# Mutating an antibody Fv against a STAS domain protein

The target was a STAS domain-containing protein from Streptomycetaceae.

Target sequence: MTAPAPVTGGLIHSVTRDPQARTTVVRLHGELDVLTASELIPSLLGLAGEGDHELVLDLSAVGFCDSSGANAFLQVNRRLAAGTRLLLRGVSRQPAKVLRLLGLHRTVPCEFAPPARP

Starting heavy and light chains, each numbered sequentially: VH: EVQLVESGGGLVQPGGSLRLSCAASGYDIDDYSMNWVRQAPGKGLEWVGDIEHEDGTTNYNQNFKDRFTISRDKSKNTAYLQMNSLRAEDTAVYYCARVDDYESTSYFEFYWGQGTLVTVSS VL: DIQMTQSPSSLSASVGDRVTITCRASESLRFETKSRLNWFQQKPGKAPKLLIYSASTLQSGVPSRFSGSGSGTDFTLTISSLQPEDFATYYCHQSLWWPRAFGQGTKVEIK

Co-folded model of the target and the binder:
């Protein structure tokens, strides 16, 4: 059994702010599906609304993403304030496949995880 | 040592087809992205497309997506560029290149083949 | 799709000259603290050679007379003192967006 989710949503593991770089990094943990994606959108929009240049989503601990998860990122990207960009980093193999199939990598900057072995 | 050797270039008539090969040695071709880049005589470099290391997802320059297909064969450690409905403007040297893009370690590298010439002429 | 525009298209220079080549991207190439902009050198009949990646990071084995600068959409390649082996064509390349793209190239010729 998994631990209980935090009050603001089980998917968000941590939030780190750098006011000088005007960047917010949100580390996500778990699975992106229709249930978690619907809760994620308002949370991310709320986190990014304070004059940031970048909202960075760290997906390194996300092992699963379906089309609902990918569409949530598109919606966040469309709704972010002018001058704030959504960036995805640490996108692992299965989520990367879904994001590429939906063409998200052509509208949202993404860094995909490297091969497991150098 | 990483080595890439292109082959399969040559003379072909307009409307014809040709398959280029990029034989890789020194590494497993499924572990790294493979790119195809072409250069028409006296012209600049043009990105054709790539095949990703993970699930083999392909991406194409829009100018080529309906005529060119990128694939690979792990058992032969070889990537392919299938070119159909060839036109005179497809005359170029075609390069394959392995691209190492490791943003988290600030590491970036290209390993190029020597290129293979495709001439489309009647 | 991202447009990459180099300037100038060609230039003539003498050994020892300082050479500056610019590259402009139609969209920002920035990802966090770095920009995904790369510079290649190509000599006739040869495959391209990577000089600089992440806008300003010099590739191993590349002479220190080469340097890159810029961020976001505007980038510069500088050769501080041109050498005979530097007469070549130079390309900028972006590795953030799909499809990938090269600039049209800048030919550096002997004056």

All structures and outcomes described here were predicted by computer, and none was measured.

## Round 1

Aspartate went in place of heavy Thr57, which lay against target Arg100, and tyrosine in place of light Phe31, which touched target Leu87, Arg89 and Pro109 through Glu111.

The variant was far inferior by the score and could not be placed reliably on the target. Burying a hydroxyl in the partly hydrophobic patch around the phenylalanine may have been costly, though either mutation could have been responsible.

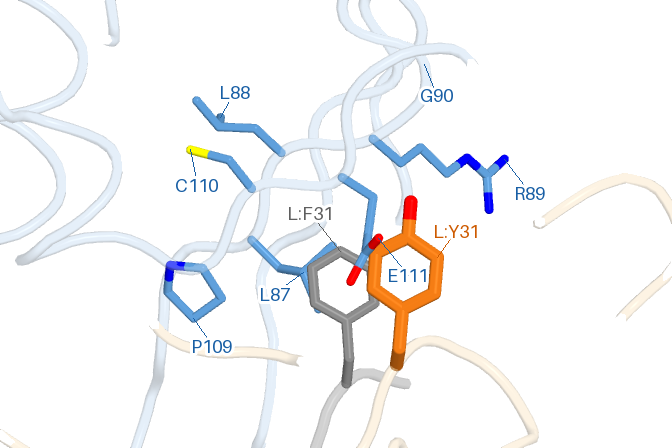
Tyrosine in place of light Phe31 near target Leu87, Arg89 and Pro109, with the old side chain gray, the new one orange and target residues blue. The close-ups each come from a single predicted structure, whose polar contacts are dashed; some don't hold up in repeat predictions, and the text doesn't count them.

## Round 2

Glycine was put in place of both heavy Glu54, which touched target Arg93, and light Glu32, which touched target Val56 and formed a salt bridge with Arg89.

By the score, this pair was far inferior to the parent sequence. No dependable binding mode emerged. Glycine has no side chain to pair with Arg89, a plausible source of the loss.

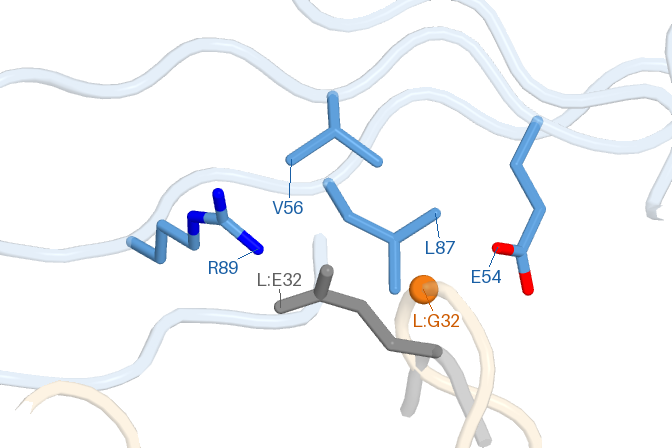
Glycine in place of light Glu32, beside target Val56 and Arg89.

## Round 3

Isoleucine went in place of heavy Glu54, next to target Arg93, and arginine in place of heavy Glu103, which grazed target Glu111.

The score was essentially unchanged, and the parent sequence stayed. Ile54 contacted target Ser92, Arg93, Phe112 and Ala113, while Arg103 remained peripheral. Neither acidic side chain appeared essential.

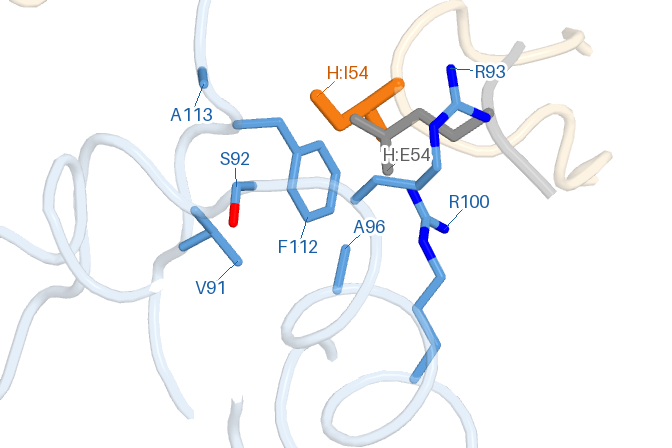
Isoleucine in place of heavy Glu54, among target Ser92, Arg93, Phe112 and Ala113.

## Round 4

This round put isoleucine in place of heavy Thr57, beside target Arg100, and valine in place of light Arg30, which had a salt bridge to target Glu54 and a backbone hydrogen bond to Arg85.

The variant was comparable by the score and was not kept. Ile57 reached target Lys97 and Leu101 as well as Arg100, while Val30 retained only the backbone bond. Added packing may have offset the lost charge pair.

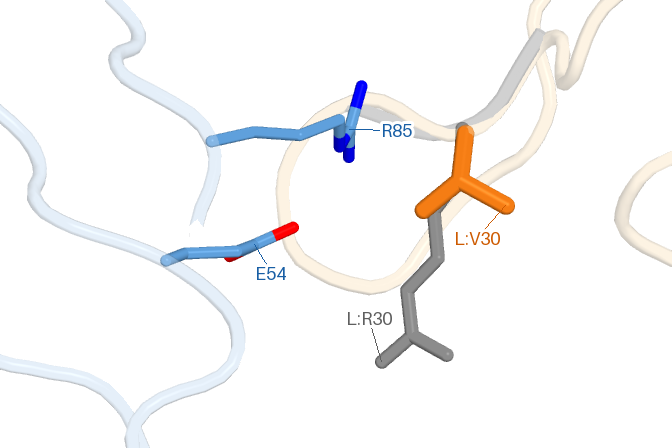
Valine in place of light Arg30, near target Glu54 and Arg85.

## Round 5

Glutamine went in place of light Arg30, the partner of target Glu54 and Arg85, and tyrosine in place of light Trp98, which rested on target His105 and Phe112.

Superior by the score, this variant became the parent sequence. Gln30 kept the backbone bond without the salt bridge, and Tyr98 lay against target His105 and Arg106. The smaller ring may have suited that helix, but the contacts did not clearly explain the gain.

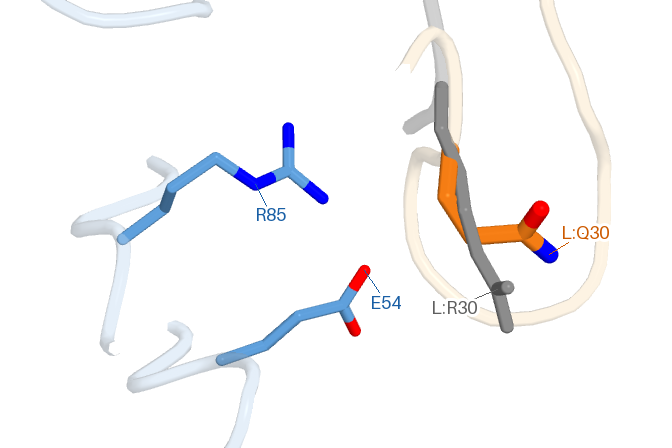
Glutamine in place of light Arg30, near target Glu54 and Arg85.

## Round 6

Phenylalanine was tried in place of heavy Glu52, which formed a salt bridge with target Arg100, along with tryptophan in place of heavy Tyr102, which lay on target Pro114 and Pro115.

The result was inferior by the score. Phe52 touched target Arg100 and Phe112, and Trp102 covered the same prolines. A charge pair had been exchanged for packing, but these contacts alone did not account for the decline.

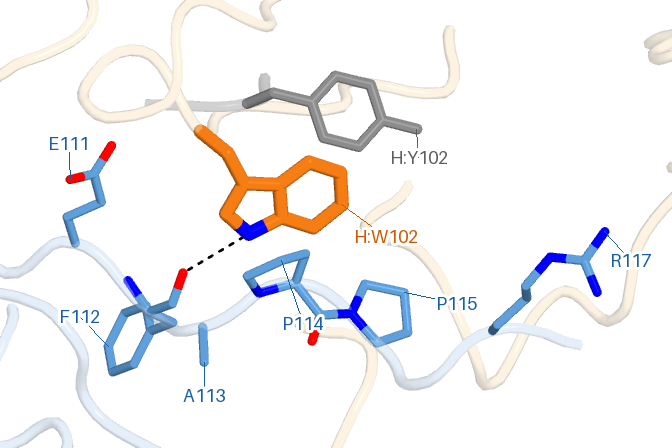
Tryptophan in place of heavy Tyr102, by target Pro114 and Pro115.

## Round 7

Tryptophan went in place of heavy Glu54, now paired with target Arg93, and of heavy Asp100, which brushed target Arg117. Arginine went in place of heavy Ser104, which had no stable contact, and tyrosine in place of light Phe31, on the target's Leu87 and Pro109 patch.

This combination proved far inferior by the score, and its placement was uncertain. Light Tyr31 had now featured in two such results, although three other bulky side chains could also have interfered.

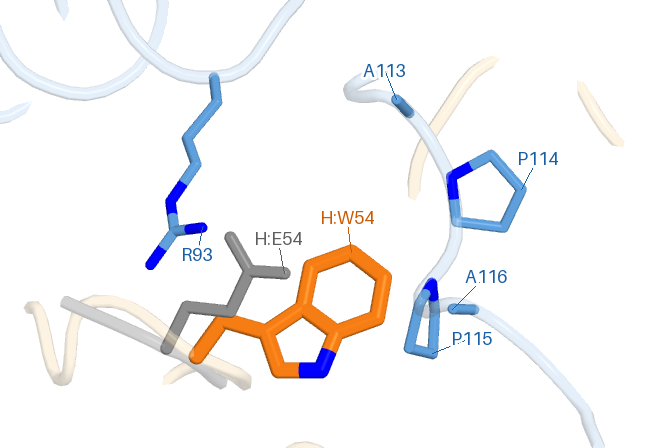
Tryptophan in place of heavy Glu54, overlaid on the parent's pose near target Arg93 and Pro114.

## Round 8

The mutations were tyrosine in place of heavy Thr57, against target Arg100, and aspartate in place of heavy Glu103, which touched the like-charged target Glu111.

The score marked the variant as far inferior, and no reliable complex was predicted. Tyrosine may have crowded the helix, or the shorter aspartate may have held its charge awkwardly near Glu111.

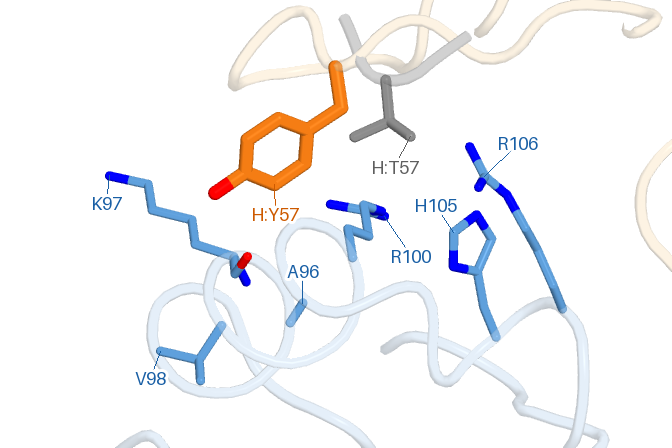
Tyrosine in place of heavy Thr57, beside target Lys97, Arg100 and His105.

## Round 9

Arginine was introduced in place of heavy Thr58, whose backbone bonded to target Arg106, and of heavy Tyr102, on target Pro114 and Pro115.

Far inferior by the score, the variant had no well-defined position on the target. Aromatic rings stack well on proline, so losing one probably hurt, and both new charges could have met nearby target arginines.

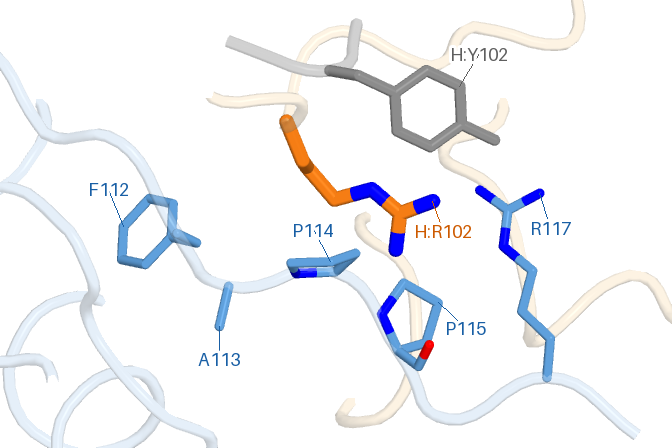
Arginine in place of heavy Tyr102, near target Pro114, Pro115 and Arg117.

## Round 10

Serine went in place of heavy Thr57, next to target Arg100, and aspartate again in place of heavy Glu103, next to target Glu111.

This variant was also far inferior by the score and lacked a trustworthy pose. Its similarity to round 8 cast suspicion on Asp103, though serine also removed a methyl group that could have supported packing.

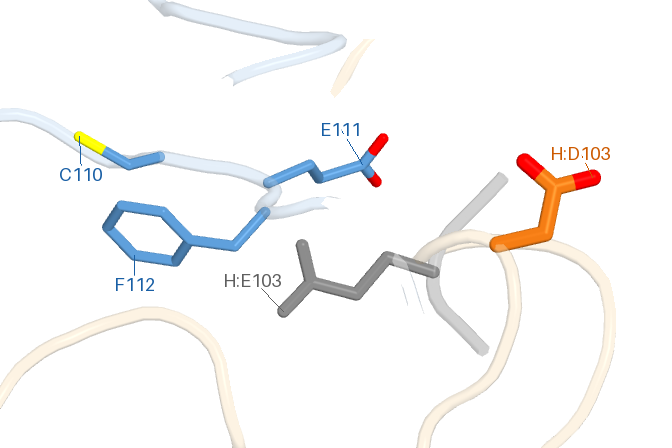
Aspartate in place of heavy Glu103, overlaid on the parent's pose beside target Glu111.

## Round 11

Glycine went in place of light Glu32, which touched target Val56 and paired with Arg89, and leucine in place of light Trp97, which contacted target Arg85 and Pro109.

Judged by the score, the variant was inferior. Leu97 settled against target Thr107, Val108 and Pro109, while Gly32 kept only a backbone bond to target Glu54. As in round 2, the missing salt bridge was a likely cost.

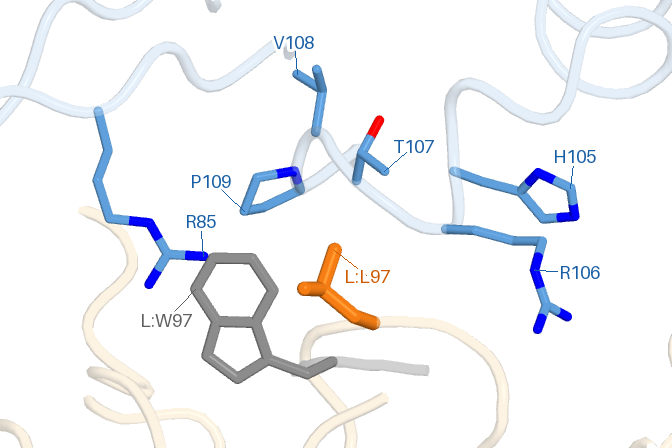
Leucine in place of light Trp97, near target Thr107, Val108 and Pro109.

## Round 12

Phenylalanine in place of heavy Glu52, the charge partner of target Arg100, was combined with leucine in place of light Trp97, beside target Arg85 and Pro109.

The pair was far superior by the score and became the parent sequence. Phe52 lay against target Arg100 and Phe112, Leu97 lined Thr107 through Pro109, and heavy Thr57 gained a hydrogen bond to Arg100. Better hydrophobic fit was a reasonable explanation. Both mutations had appeared in inferior variants, so their value apparently depended on what accompanied them.

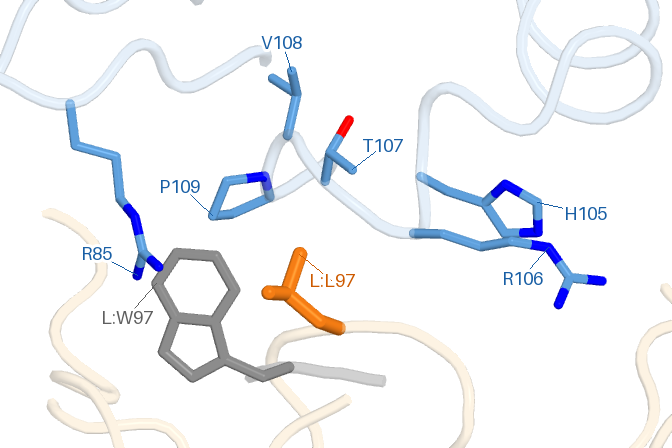
Leucine in place of light Trp97, with target Arg85 and Thr107 through Pro109.

## Round 13

In the heavy chain, glycine went in place of Glu54, at target Arg93; tryptophan in place of Tyr102, on the target's prolines; and glutamate in place of Tyr107, which had no lasting contact. Arginine returned in place of light Gln30, which skimmed target Glu54 and Leu87.

The variant was superior by the score, and all four mutations were carried forward. Gly54 preserved a backbone bond to target Arg93, while Trp102 covered Ala113 through Pro115 and hydrogen-bonded to the Phe112 backbone. Heavy Glu107 paired with target Arg117, and light Arg30 with target Glu54. These polar links probably helped, though none was tested alone.

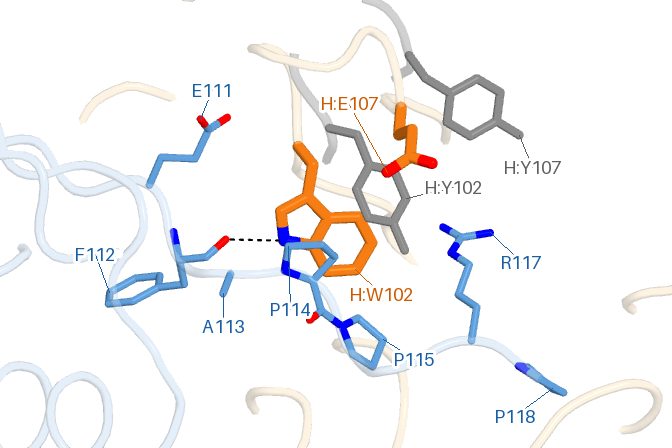
Tryptophan in place of heavy Tyr102 and glutamate in place of heavy Tyr107, along target Phe112 through Arg117.

## Round 14

Tyrosine went in place of heavy Ser104, now hydrogen-bonded to target Glu111, and tryptophan in place of light Tyr98, against target His105.

The score barely distinguished the variant from the parent sequence, which was retained. Tyr104 gave up the Glu111 bonds and touched target Pro114, while Trp98 added contact with Phe112. Packing may have compensated for lost hydrogen bonds.

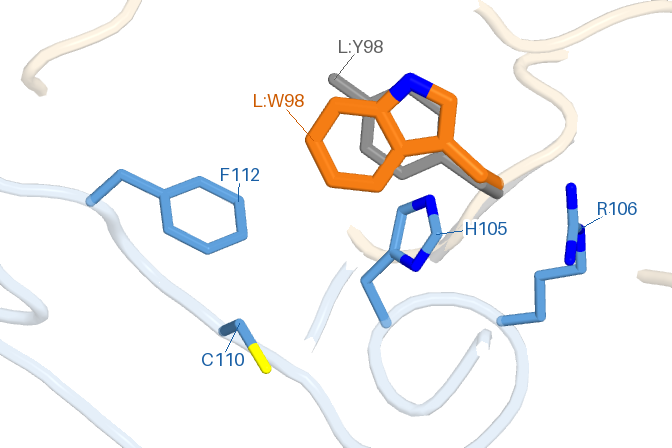
Tryptophan in place of light Tyr98, near target His105 and Phe112.

## Round 15

Proline went in place of heavy Ser104, bonded to target Glu111, and arginine in place of light Glu32, paired with target Arg89.

These mutations left the design inferior by the score. Pro104 made no stable contact, and Arg32 put a positive charge beside Arg89. Repulsion probably contributed, as did proline's lack of a hydrogen-bond donor.

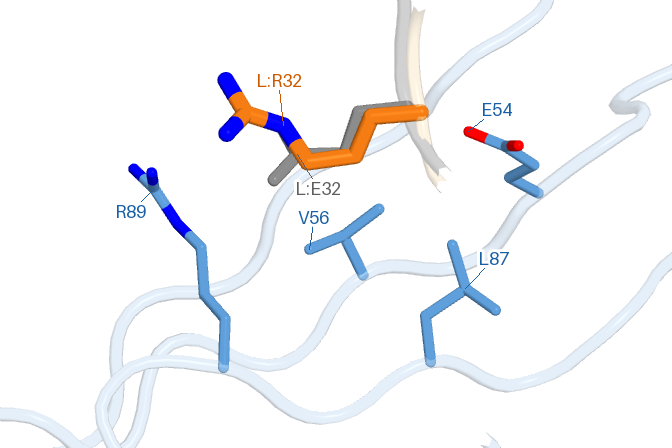
Arginine in place of light Glu32, beside target Val56 and Arg89.

## Round 16

Glutamate returned in place of heavy Phe52, which touched target Arg100, His105 and Phe112, with proline in place of heavy Ser104, the partner of target Glu111.

By the score, the variant was far inferior. Glu52 regained its salt bridge but lost His105 and Phe112, and Pro104 again lacked stable contacts. The steeper fall than in round 15 suggested that the ring was worth more here than the charge pair.

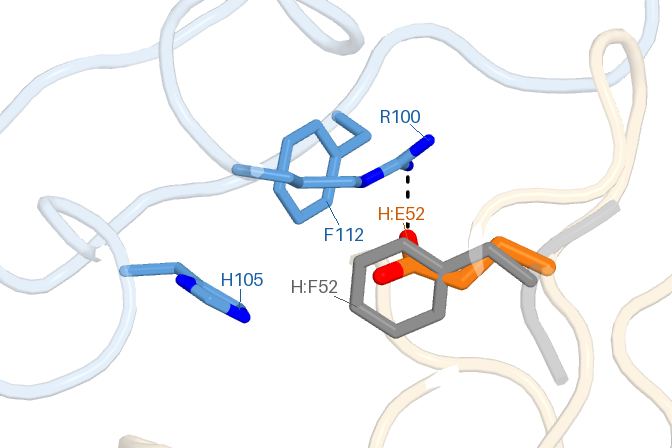
Glutamate in place of heavy Phe52, among target Arg100, His105 and Phe112.

## What this target wants

The best design came from round 13. It was far superior to the start by the score, with a confidently predicted interface.

Final sequence: VH: EVQLVESGGGLVQPGGSLRLSCAASGYDIDDYSMNWVRQAPGKGLEWVGDIFHGDGTTNYNQNFKDRFTISRDKSKNTAYLQMNSLRAEDTAVYYCARVDDWESTSEFEFYWGQGTLVTVSS VL: DIQMTQSPSSLSASVGDRVTITCRASESLRFETKSRLNWFQQKPGKAPKLLIYSASTLQSGVPSRFSGSGSGTDFTLTISSLQPEDFATYYCHQSLLYPRAFGQGTKVEIK

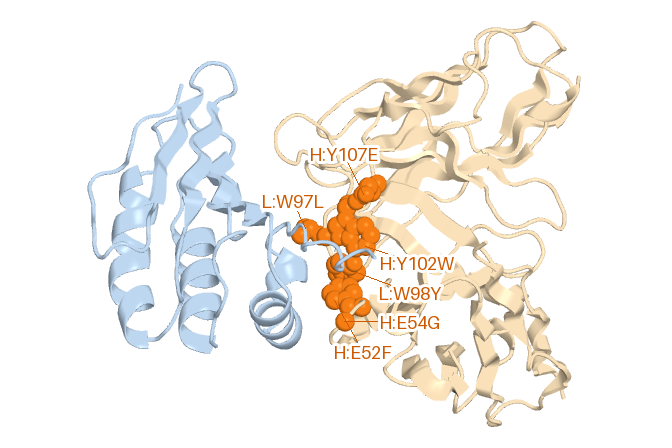
The final complex, with the target pale blue, the binder pale orange and side chains that differ from the start as orange spheres.

The predictions favored a hydrophobic center: phenylalanine at heavy 52 against target Arg100, His105 and Phe112, together with leucine at light 97 along Thr107 through Pro109. They also favored aromatic rings at heavy 102 on the target's prolines, light 31 near Leu87 and light 98 on His105.

Around these, the favored design matched charges: light Glu32 with target Arg89, light Arg36 with Glu111, heavy Asp55 with Arg100 and heavy Glu107 with Arg117. Heavy 54 and light 30 accepted several kinds of side chain.

The predictions argued against removing or reversing the charge at light 32, and against tyrosine at light 31, arginine at heavy 102, aspartate at heavy 103, proline at heavy 104, and aspartate, serine or tyrosine at heavy 57. Mutations always came in groups, so each individual preference remains an inference.